The binder covers a largely helical face of 4a-hydroxytetrahydrobiopterin dehydratase from Paracoccus. Charged and hydrophobic side chains lie together along one helix, with a loop on one side and the target's C-terminal end close by. The binder is a nanobody that reaches this surface with its three variable loops, CDR1, CDR2 and CDR3, and part of its framework.

Target sequence: MNRLTAQKASAGVAQLDGWKVKDDTIMRRIKTRDFAEALRIANLAGEVAEQRNHHPEIRLGWGFCRITFTTHDAGGLTQADLDAAAALDAALAGG

Starting nanobody: QVQLVETGGGLVQAGGSLRLSCAASGNTINITRMGWYRQAPGKQRELVAAITLLDKTNYADSVQGRFTISRDNAKNAVYLQMNSLTPEDTAVYFCNARRYVLDGSGTAQDYWGQGTQVTVSS

In silico complex, binder last:
């Protein structure tokens, strides 16, 4: 489990849509129409997490869902974080 | 498996309007894009309009400004408002839902309705 350097993390995040590096995490805040749609996004992120066995923190409320990945065992970001974010991005882009 | 039920097709005079509806049921959590395609006799099926879970829309050039796609997440439904119809819009309209495999590959599976006929007379 290889912690990414700051340079590799930044390069990886540049290939994603709407994610930013903050401290030792990557996060994307998705604006939604209401609470029900925020919950739909959270459930989709949950499906990504279960399929990849790599789980985010999810914070949601009325009108937003924020998804945060990090690798606690590595003390920072790994390729697993970038890969999970990319899987979610691909699903959300709709092709 | 995902099932799509289409309604709203029919016969309309040129200049008229129709509203198509499509509801998805079954395992829909991974369906993040829905839309409409159409196929006229002797032609290939073509995209008309699509909308994503994040409300990103894509329209064929030929319908831009006349057709509006919208969605209702609670009903897993998509709607196509078709205004200013012309005989060139005559076709079978198919609802489409795109389900993504969430392994990072970008692989998707398309589901299709049975189609609904739209006929625009002069």
């Amino acid at each position: 489990m290889n912690r990414l350097t700051a340079q590799k993390a930044s390069a990886g995040v540049a290939q994603l849509d709407g994610w930013k590096v903050k401290d030792d995490t990557i996060m994307r805040r998705i604006k939604t129409r209401d609470f029900a749609e925020a919950l739909r996004i959270a459930n989709l992120a949950g499906e990504v997490a279960e399929q990849r066995n790599h789980h985010p923190e999810i914070r949601l409320g009325w009108g937003f869902c924020r998804i945060t990945f990090t690798t606690h065992d590595a003390g920072g970001l790994t390729q697993a974080d970038l890969d999970a974010a990319a899987a979610l991005d691909a699903a959300l882009a709709g092709g | 498996q995902v099932q799509l039920v289409e309604t709203g097709g029919g016969l309309v005079q040129a200049g008229g309007s129709l509203r198509l509806s499509c509801a998805a049921s079954g395992n829909t959590i991974n369906i993040t894009r829905m839309g409409w395609y159409r196929q006229a006799p002797g032609k290939q099926r073509e995209l008309v309009a699509a909308i994503t879970l994040l409300d990103k829309t894509n329209y064929a050039d030929s319908v831009q400004g006349r057709f509006t796609i919208s969605r209702d997440n609670a009903k897993n439904a998509v709607y196509l408002q078709m205004n200013s119809l012309t005989p060139e819009d005559t076709a079978v309209y198919f609802c489409n839902a795109r389900r993504y495999v969430l392994d990072g590959s970008g692989t998707a599976q398309d589901y299709w309705g049975q189609g609904t006929q739209v006929t625009v007379s002069s």

Every structure and every effect on binding described here is computed, and none is measured. Nanobody residues are numbered sequentially, without an antibody numbering scheme. Each candidate is built on the best design so far, the incumbent, and compared with it. All substitutions are in the nanobody.

## Candidate 1: Y100F + G104Y

In CDR3, Y100 rests on target A91, G94 and G95 and hydrogen-bonds to the glycines' backbone, while G104 only grazes target R52 and A87. What comes of removing a hydroxyl at 100 and adding a ring at 104?

Prediction: The candidate ranks about level, and the starting design stays. F100 keeps target A91 and G95 without the hydrogen bonds, and Y104 finds no steady partner. Both substitutions could be neutral, or their effects could cancel.

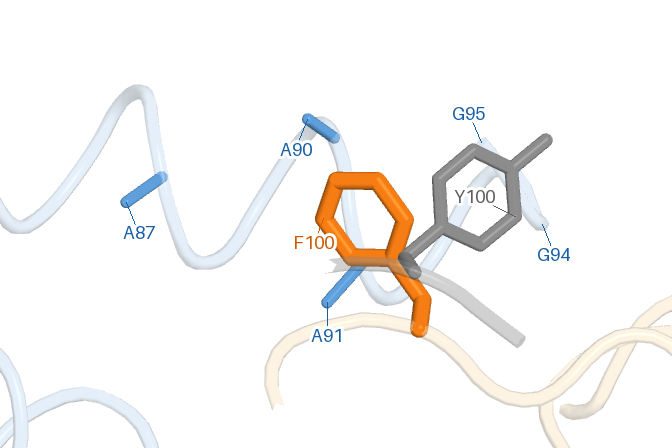
Y100F beside target A91, G94 and G95, with the old side chain gray, the new one orange and target residues blue. Dashes in these pictures mark polar contacts in a single prediction; only those that persist from model to model count as bonds in the text.

## Candidate 2: D55W + Y100Q

D55 in CDR2 forms a salt bridge with target R33, and Y100 lies against the target's C-terminal end. How do tryptophan and glutamine fare in their places?

Prediction: Predicted affinity falls sharply. W55 leans on target R33 and E37 but offers no charge, and Q100 retains only target A91. Framework R71 also loses touch with target R33. Losing the salt bridge, the ring at 100, or both could be responsible.

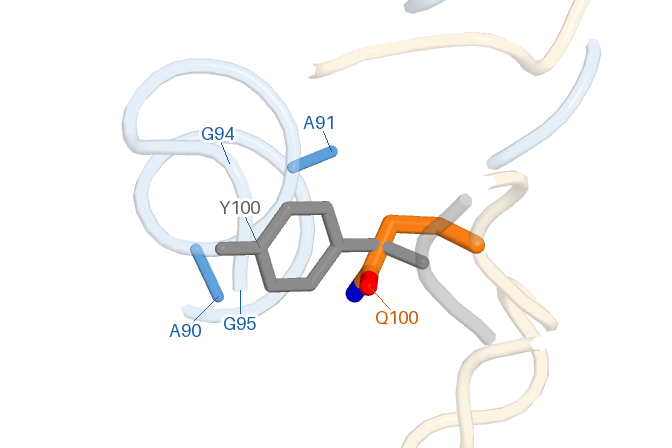
Y100Q near target A90, A91, G94 and G95.

## Candidate 3: N30A + I31W

In CDR1, N30 brushes target L44 and E47, and I31 hydrogen-bonds through its backbone to target R40. What if the first shrinks and the second grows?

Prediction: The pair ranks far worse, and the nanobody cannot be placed reliably on the target. Tryptophan might distort the loop, but there are no dependable contacts to test that idea.

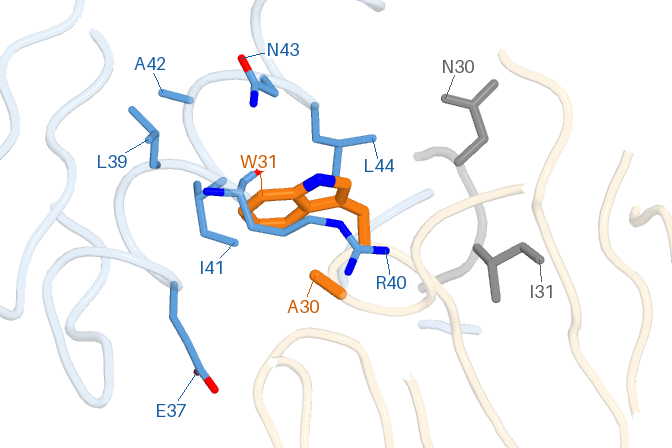
N30A + I31W, overlaid on the incumbent's pose, near target R40, N43 and L44.

## Candidate 4: L53D

L53 in CDR2 sits against target R40 and I41. With an arginine so close, how does aspartate compare with leucine?

Prediction: This substitution alone is predicted to weaken binding greatly, leaving the docking uncertain. Leucine probably covers isoleucine and the hydrocarbon stem of arginine, where a short, charged side chain would be costly to bury.

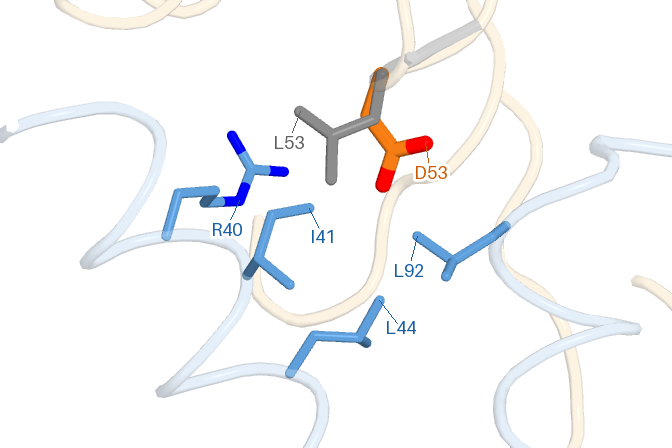
L53D, overlaid on the incumbent's pose, among target R40, I41, L44 and L92.

## Candidate 5: L53K + D55E

Again L53 starts on target R40 and I41, with D55 paired to target R33. What do a long, positive side chain at 53 and a longer acid at 55 bring?

Prediction: The candidate ranks far lower, with no trustworthy placement. Lysine would put a positive charge beside target R40 and against hydrophobic surface. That is a plausible cause, though glutamate could also misalign the salt bridge.

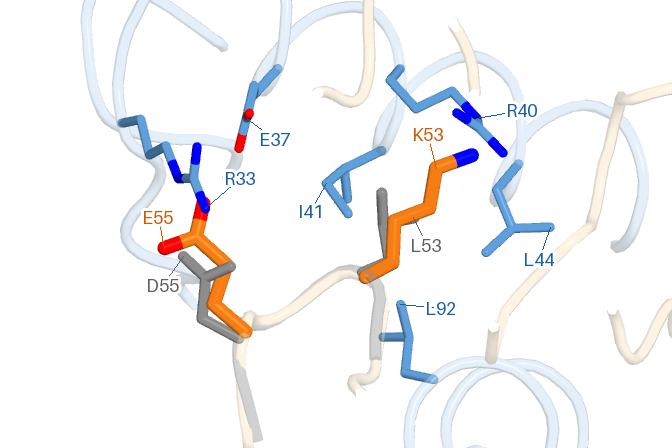
L53K + D55E, overlaid on the incumbent's pose, near target R33, E37, R40 and I41.

## Candidate 6: I29Y + D55L

I29 in CDR1 contacts target N43 and E47, and D55 balances the charge of target R33. How does the interface respond to tyrosine and leucine here?

Prediction: Binding is predicted to weaken substantially. Y29 keeps the old neighbors and adds a hydrogen bond to target E47, while L55 merely touches target R33. Nanobody T32 loses its hydrogen bond to target A91. As in candidate 2, the salt bridge is gone, which makes it a suspect.

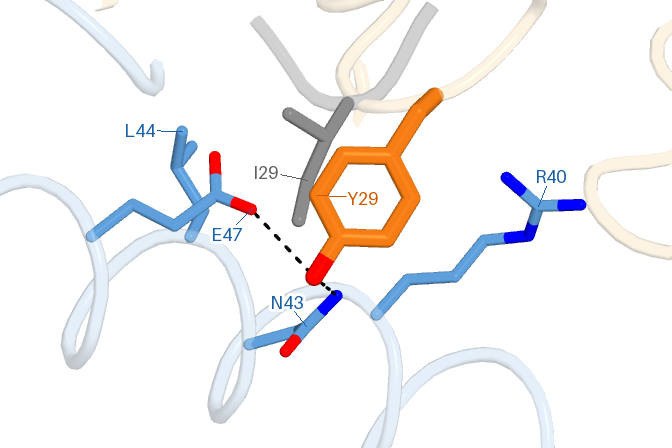
I29Y beside target R40, N43, L44 and E47.

## Candidate 7: L53F + D103I

L53 lies on target R40 and I41, and D103 in CDR3 makes a backbone hydrogen bond to target R52. What happens with an aromatic ring at 53 and isoleucine at 103?

Prediction: Predicted affinity drops steeply. F53 contacts target I41, L44 and L92 but leaves R40, and I103 has no lasting contact. Nanobody T32 comes away from target A91, so the rigid ring may be pushing the neighboring loop out of position.

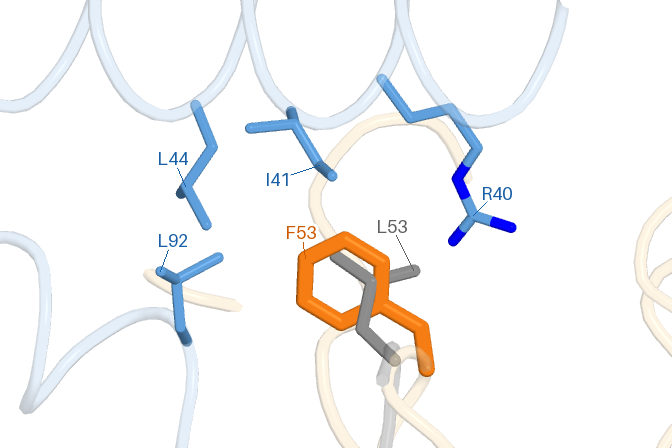
L53F among target R40, I41, L44 and L92.

## Candidate 8: Y100F

Y100 packs against target A91, G94 and G95 and hydrogen-bonds to the glycines' backbone. What does removing its hydroxyl do when nothing else changes?

Prediction: The candidate ranks higher and becomes the incumbent. F100 gives up the hydrogen bonds and lies on target A90, A91 and G95. A wholly nonpolar ring seems to suit these alanines, and bonds to a probably mobile chain end may be worth little. The comparison suggests that G104Y offset this gain in candidate 1.

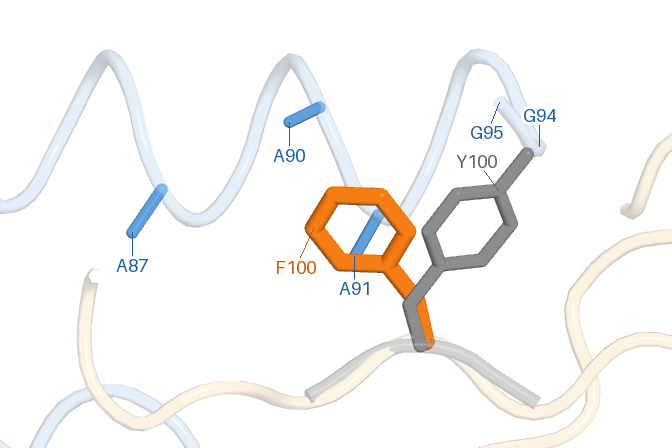
Y100F beside target A90, A91, G94 and G95.

## Candidate 9: I29Y + L102Y

I29 touches target N43 and E47, with a backbone hydrogen bond to R40. L102 in CDR3 covers target L44, E47 and V48, with a backbone hydrogen bond to Q51. How does tyrosine at both positions compare?

Prediction: It ranks worse. Y29 keeps target N43 and E47 but loses the bond to R40, and Y102 reaches only target Q51. Nanobody T28 and T32 also lose hydrogen bonds. The rings may be too bulky for the loops to settle against the helix.

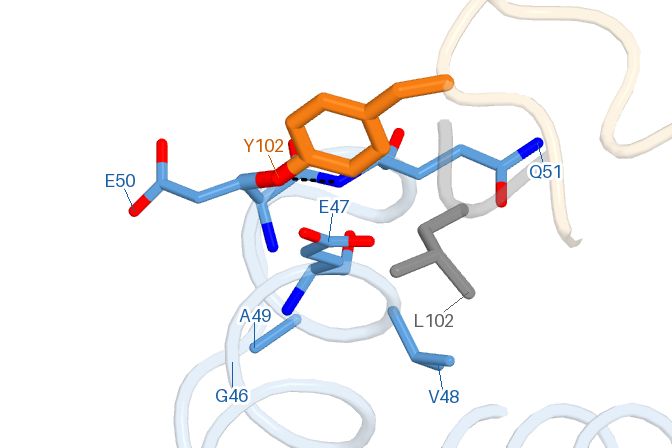
L102Y near target E47, V48 and Q51, with the incumbent overlaid on the new pose.

## Candidate 10: N30L + L102S

N30 makes only glancing contact with target R40, L44 and E47, while L102 lies across target L44, E47 and V48. What follows from making 30 hydrophobic and 102 small and polar?

Prediction: Predicted affinity rises, and both substitutions join Y100F in the incumbent. L30 packs against target L44 and E47, and S102 hydrogen-bonds to E47. F100 now reaches those same target residues. Serine may free space for the other side chains while satisfying the glutamate, but neither substitution is tested alone.

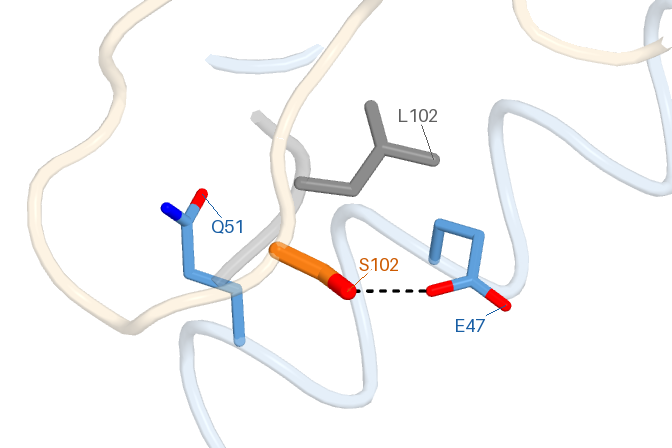
L102S near target E47 and Q51, with the previous incumbent overlaid on the new pose.

## Candidate 11: T28W

T28 in CDR1 has only a faint contact with target R40. Tryptophan can stack against arginine, so what does it do here?

Prediction: The candidate ranks lower. W28 does settle on target R40, but V101 in CDR3 loses its backbone hydrogen bond to target Q51. The contacts leave the cause unclear.

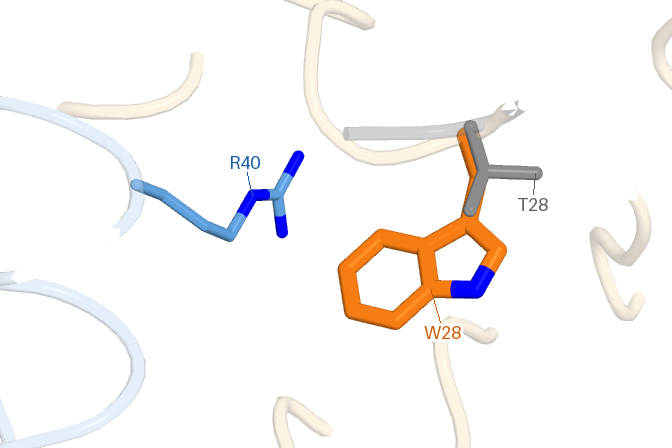
T28W beside target R40.

## Candidate 12: L53I

L53 still contacts target R40 and I41. Does it matter where its side chain branches?

Prediction: Predicted affinity is essentially unchanged, and leucine stays. I53 adds target L92, while nanobody I29 loses its backbone hydrogen bond to target R40. The site appears to accept either aliphatic shape.

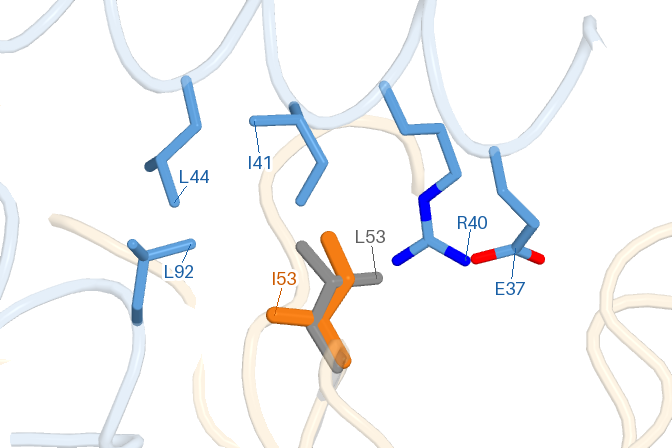
L53I among target R40, I41, L44 and L92.

## Candidate 13: L53M + D103S

L53 rests on target R40 and I41, and D103 now just skims target Q51. How do unbranched methionine and uncharged serine perform?

Prediction: Together they are predicted to strengthen binding, and both are carried forward. M53 spans target R40, I41, L44 and L92, and nanobody L54 gains target I41. S103 has no regular partner. Methionine's flexibility may let it fill the hydrophobic patch, although removing the charge at 103 could also contribute.

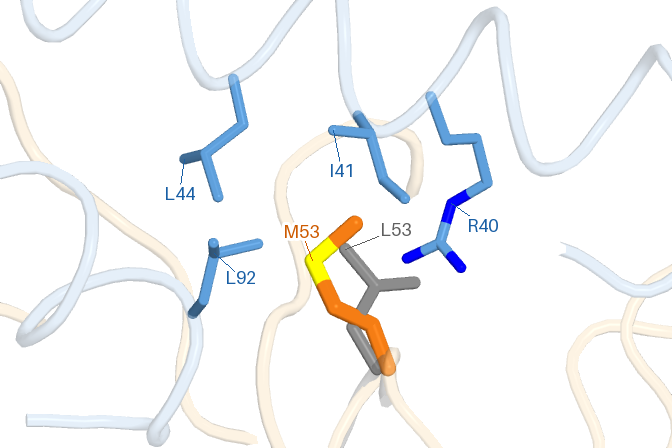
L53M among target R40, I41, L44 and L92.

## Candidate 14: I31F + S102L

I31 hydrogen-bonds through its backbone to target R40, and S102 hydrogen-bonds to target E47. What is the effect of a ring at 31 with leucine back at 102?

Prediction: Predicted affinity falls. F31 keeps the backbone bond and adds nothing. L102 trades the bond to target E47 for a backbone bond to Q51, without regaining its earlier packing. Losing serine may be the cost, though F31 cannot be ruled out.

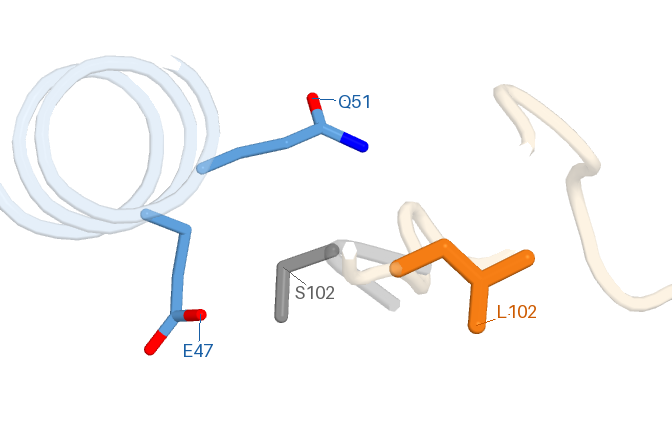
S102L near target E47 and Q51.

## Candidate 15: M53F + S102L

M53 touches target R40, I41, L44 and L92, and S102 pairs with target E47. Where does phenylalanine at 53 with leucine at 102 rank?

Prediction: It ranks far worse. F53 touches the same residues as methionine, and L102 lies on target E47 and Q51 without serine's hydrogen bond. As in candidate 7, nanobody T32 leaves target A91. That recurrence suggests the ring crowds the site, though it never appears alone.

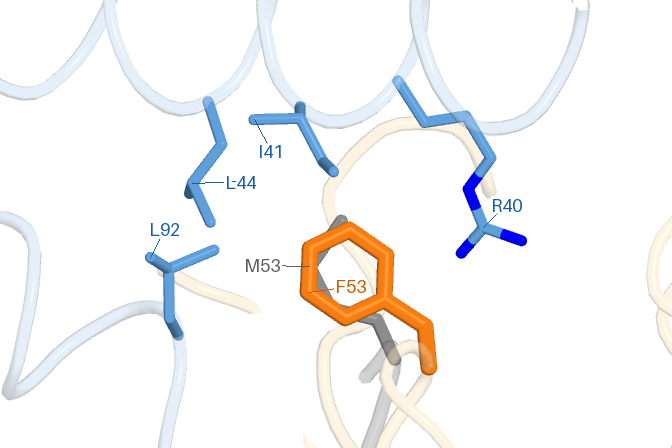
M53F among target R40, I41, L44 and L92.

## Candidate 16: I29V + T32N

In CDR1, I29 contacts target R40 and N43, and T32 rests on target L44 and A91. What changes with a shorter side chain at 29 and an amide at 32?

Prediction: The ranking holds about steady, and the incumbent remains. V29 keeps only target N43. N32 turns to the chain end, touching target G94 and hydrogen-bonding to the backbone of A91 and G95. The new bonds may just offset the lost packing.

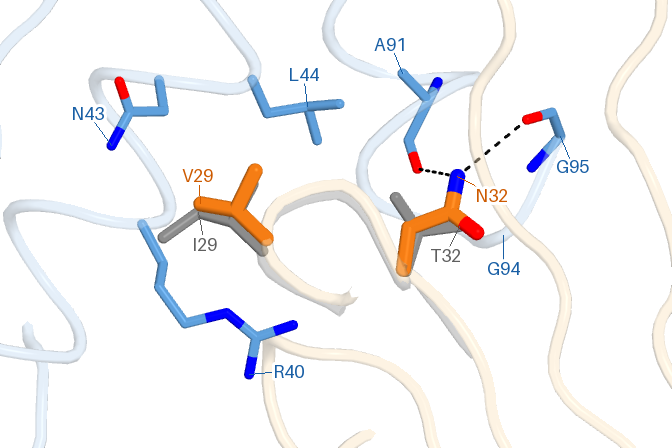
I29V + T32N near target R40, N43, L44, A91, G94 and G95.

## Candidate 17: G104N

G104 is hardly in contact with target Q51. What does an asparagine side chain contribute there?

Prediction: Predicted affinity stays much the same, so glycine is kept. N104 hydrogen-bonds to target R52 and the backbone of Q51, but nanobody S102 loses its bond to target E47 and T32 leaves target A91. The interface seems to exchange some contacts for others.

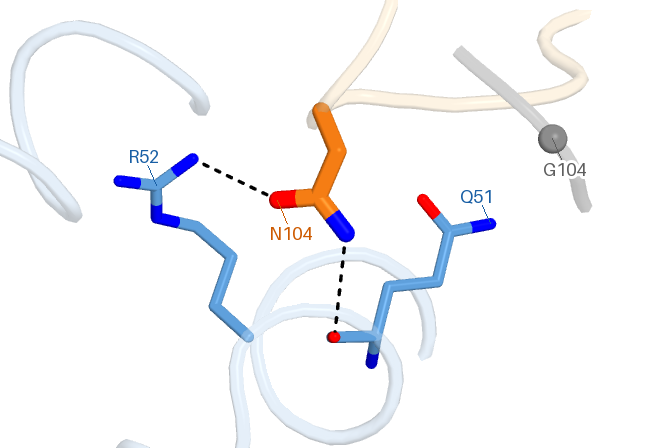
G104N near target Q51 and R52, with the incumbent overlaid on the new pose.

## What the predictions favor

The best design is candidate 13, which carries N30L + L53M + Y100F + L102S + D103S. It ranks far higher than the starting nanobody, and its interface is modelled with confidence.

Final nanobody: QVQLVETGGGLVQAGGSLRLSCAASGNTILITRMGWYRQAPGKQRELVAAITMLDKTNYADSVQGRFTISRDNAKNAVYLQMNSLTPEDTAVYFCNARRFVSSGSGTAQDYWGQGTQVTVSS

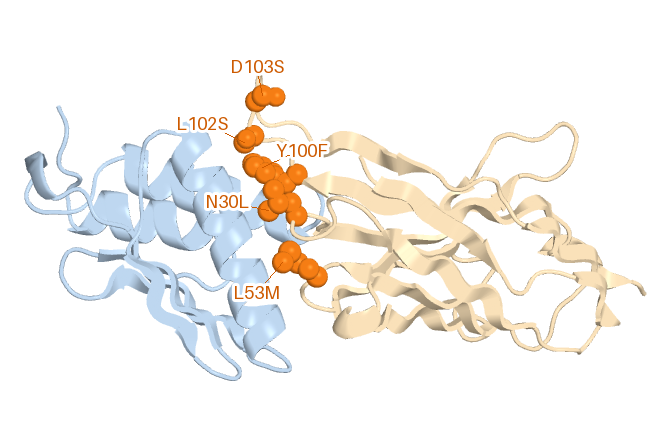
The final complex, with the target pale blue, the nanobody pale orange and side chains that differ from the start as orange spheres.

The predictions favor nonpolar cover for the patch formed by target I41, L44, V48, A91 and L92. Nanobody position 53 suits an aliphatic side chain, with methionine in the best design, and L54 packs beside it. Phenylalanine is preferred to tyrosine at 100. Leucine at 30 is favored together with a small hydrogen-bonding serine at 102, which faces target E47.

Around that patch, the favored designs keep their polar contacts. Nanobody D55 pairs with target R33, framework R71 pairs with target E37, and N73 and the CDR1 backbone hydrogen-bond to target R40. Every candidate that replaces D55 ranks far lower, although each carries another substitution too.

The predictions argue against aspartate at 53 and, less directly, against lysine or phenylalanine there. They also discourage aromatic bulk at 28, 29 and 31 and a large side chain at 102, with only 28 tested alone. Extra hydrogen bonds from 32 or 104 bring no predicted gain, so a new contact is best judged by what the rest of the interface gives up for it.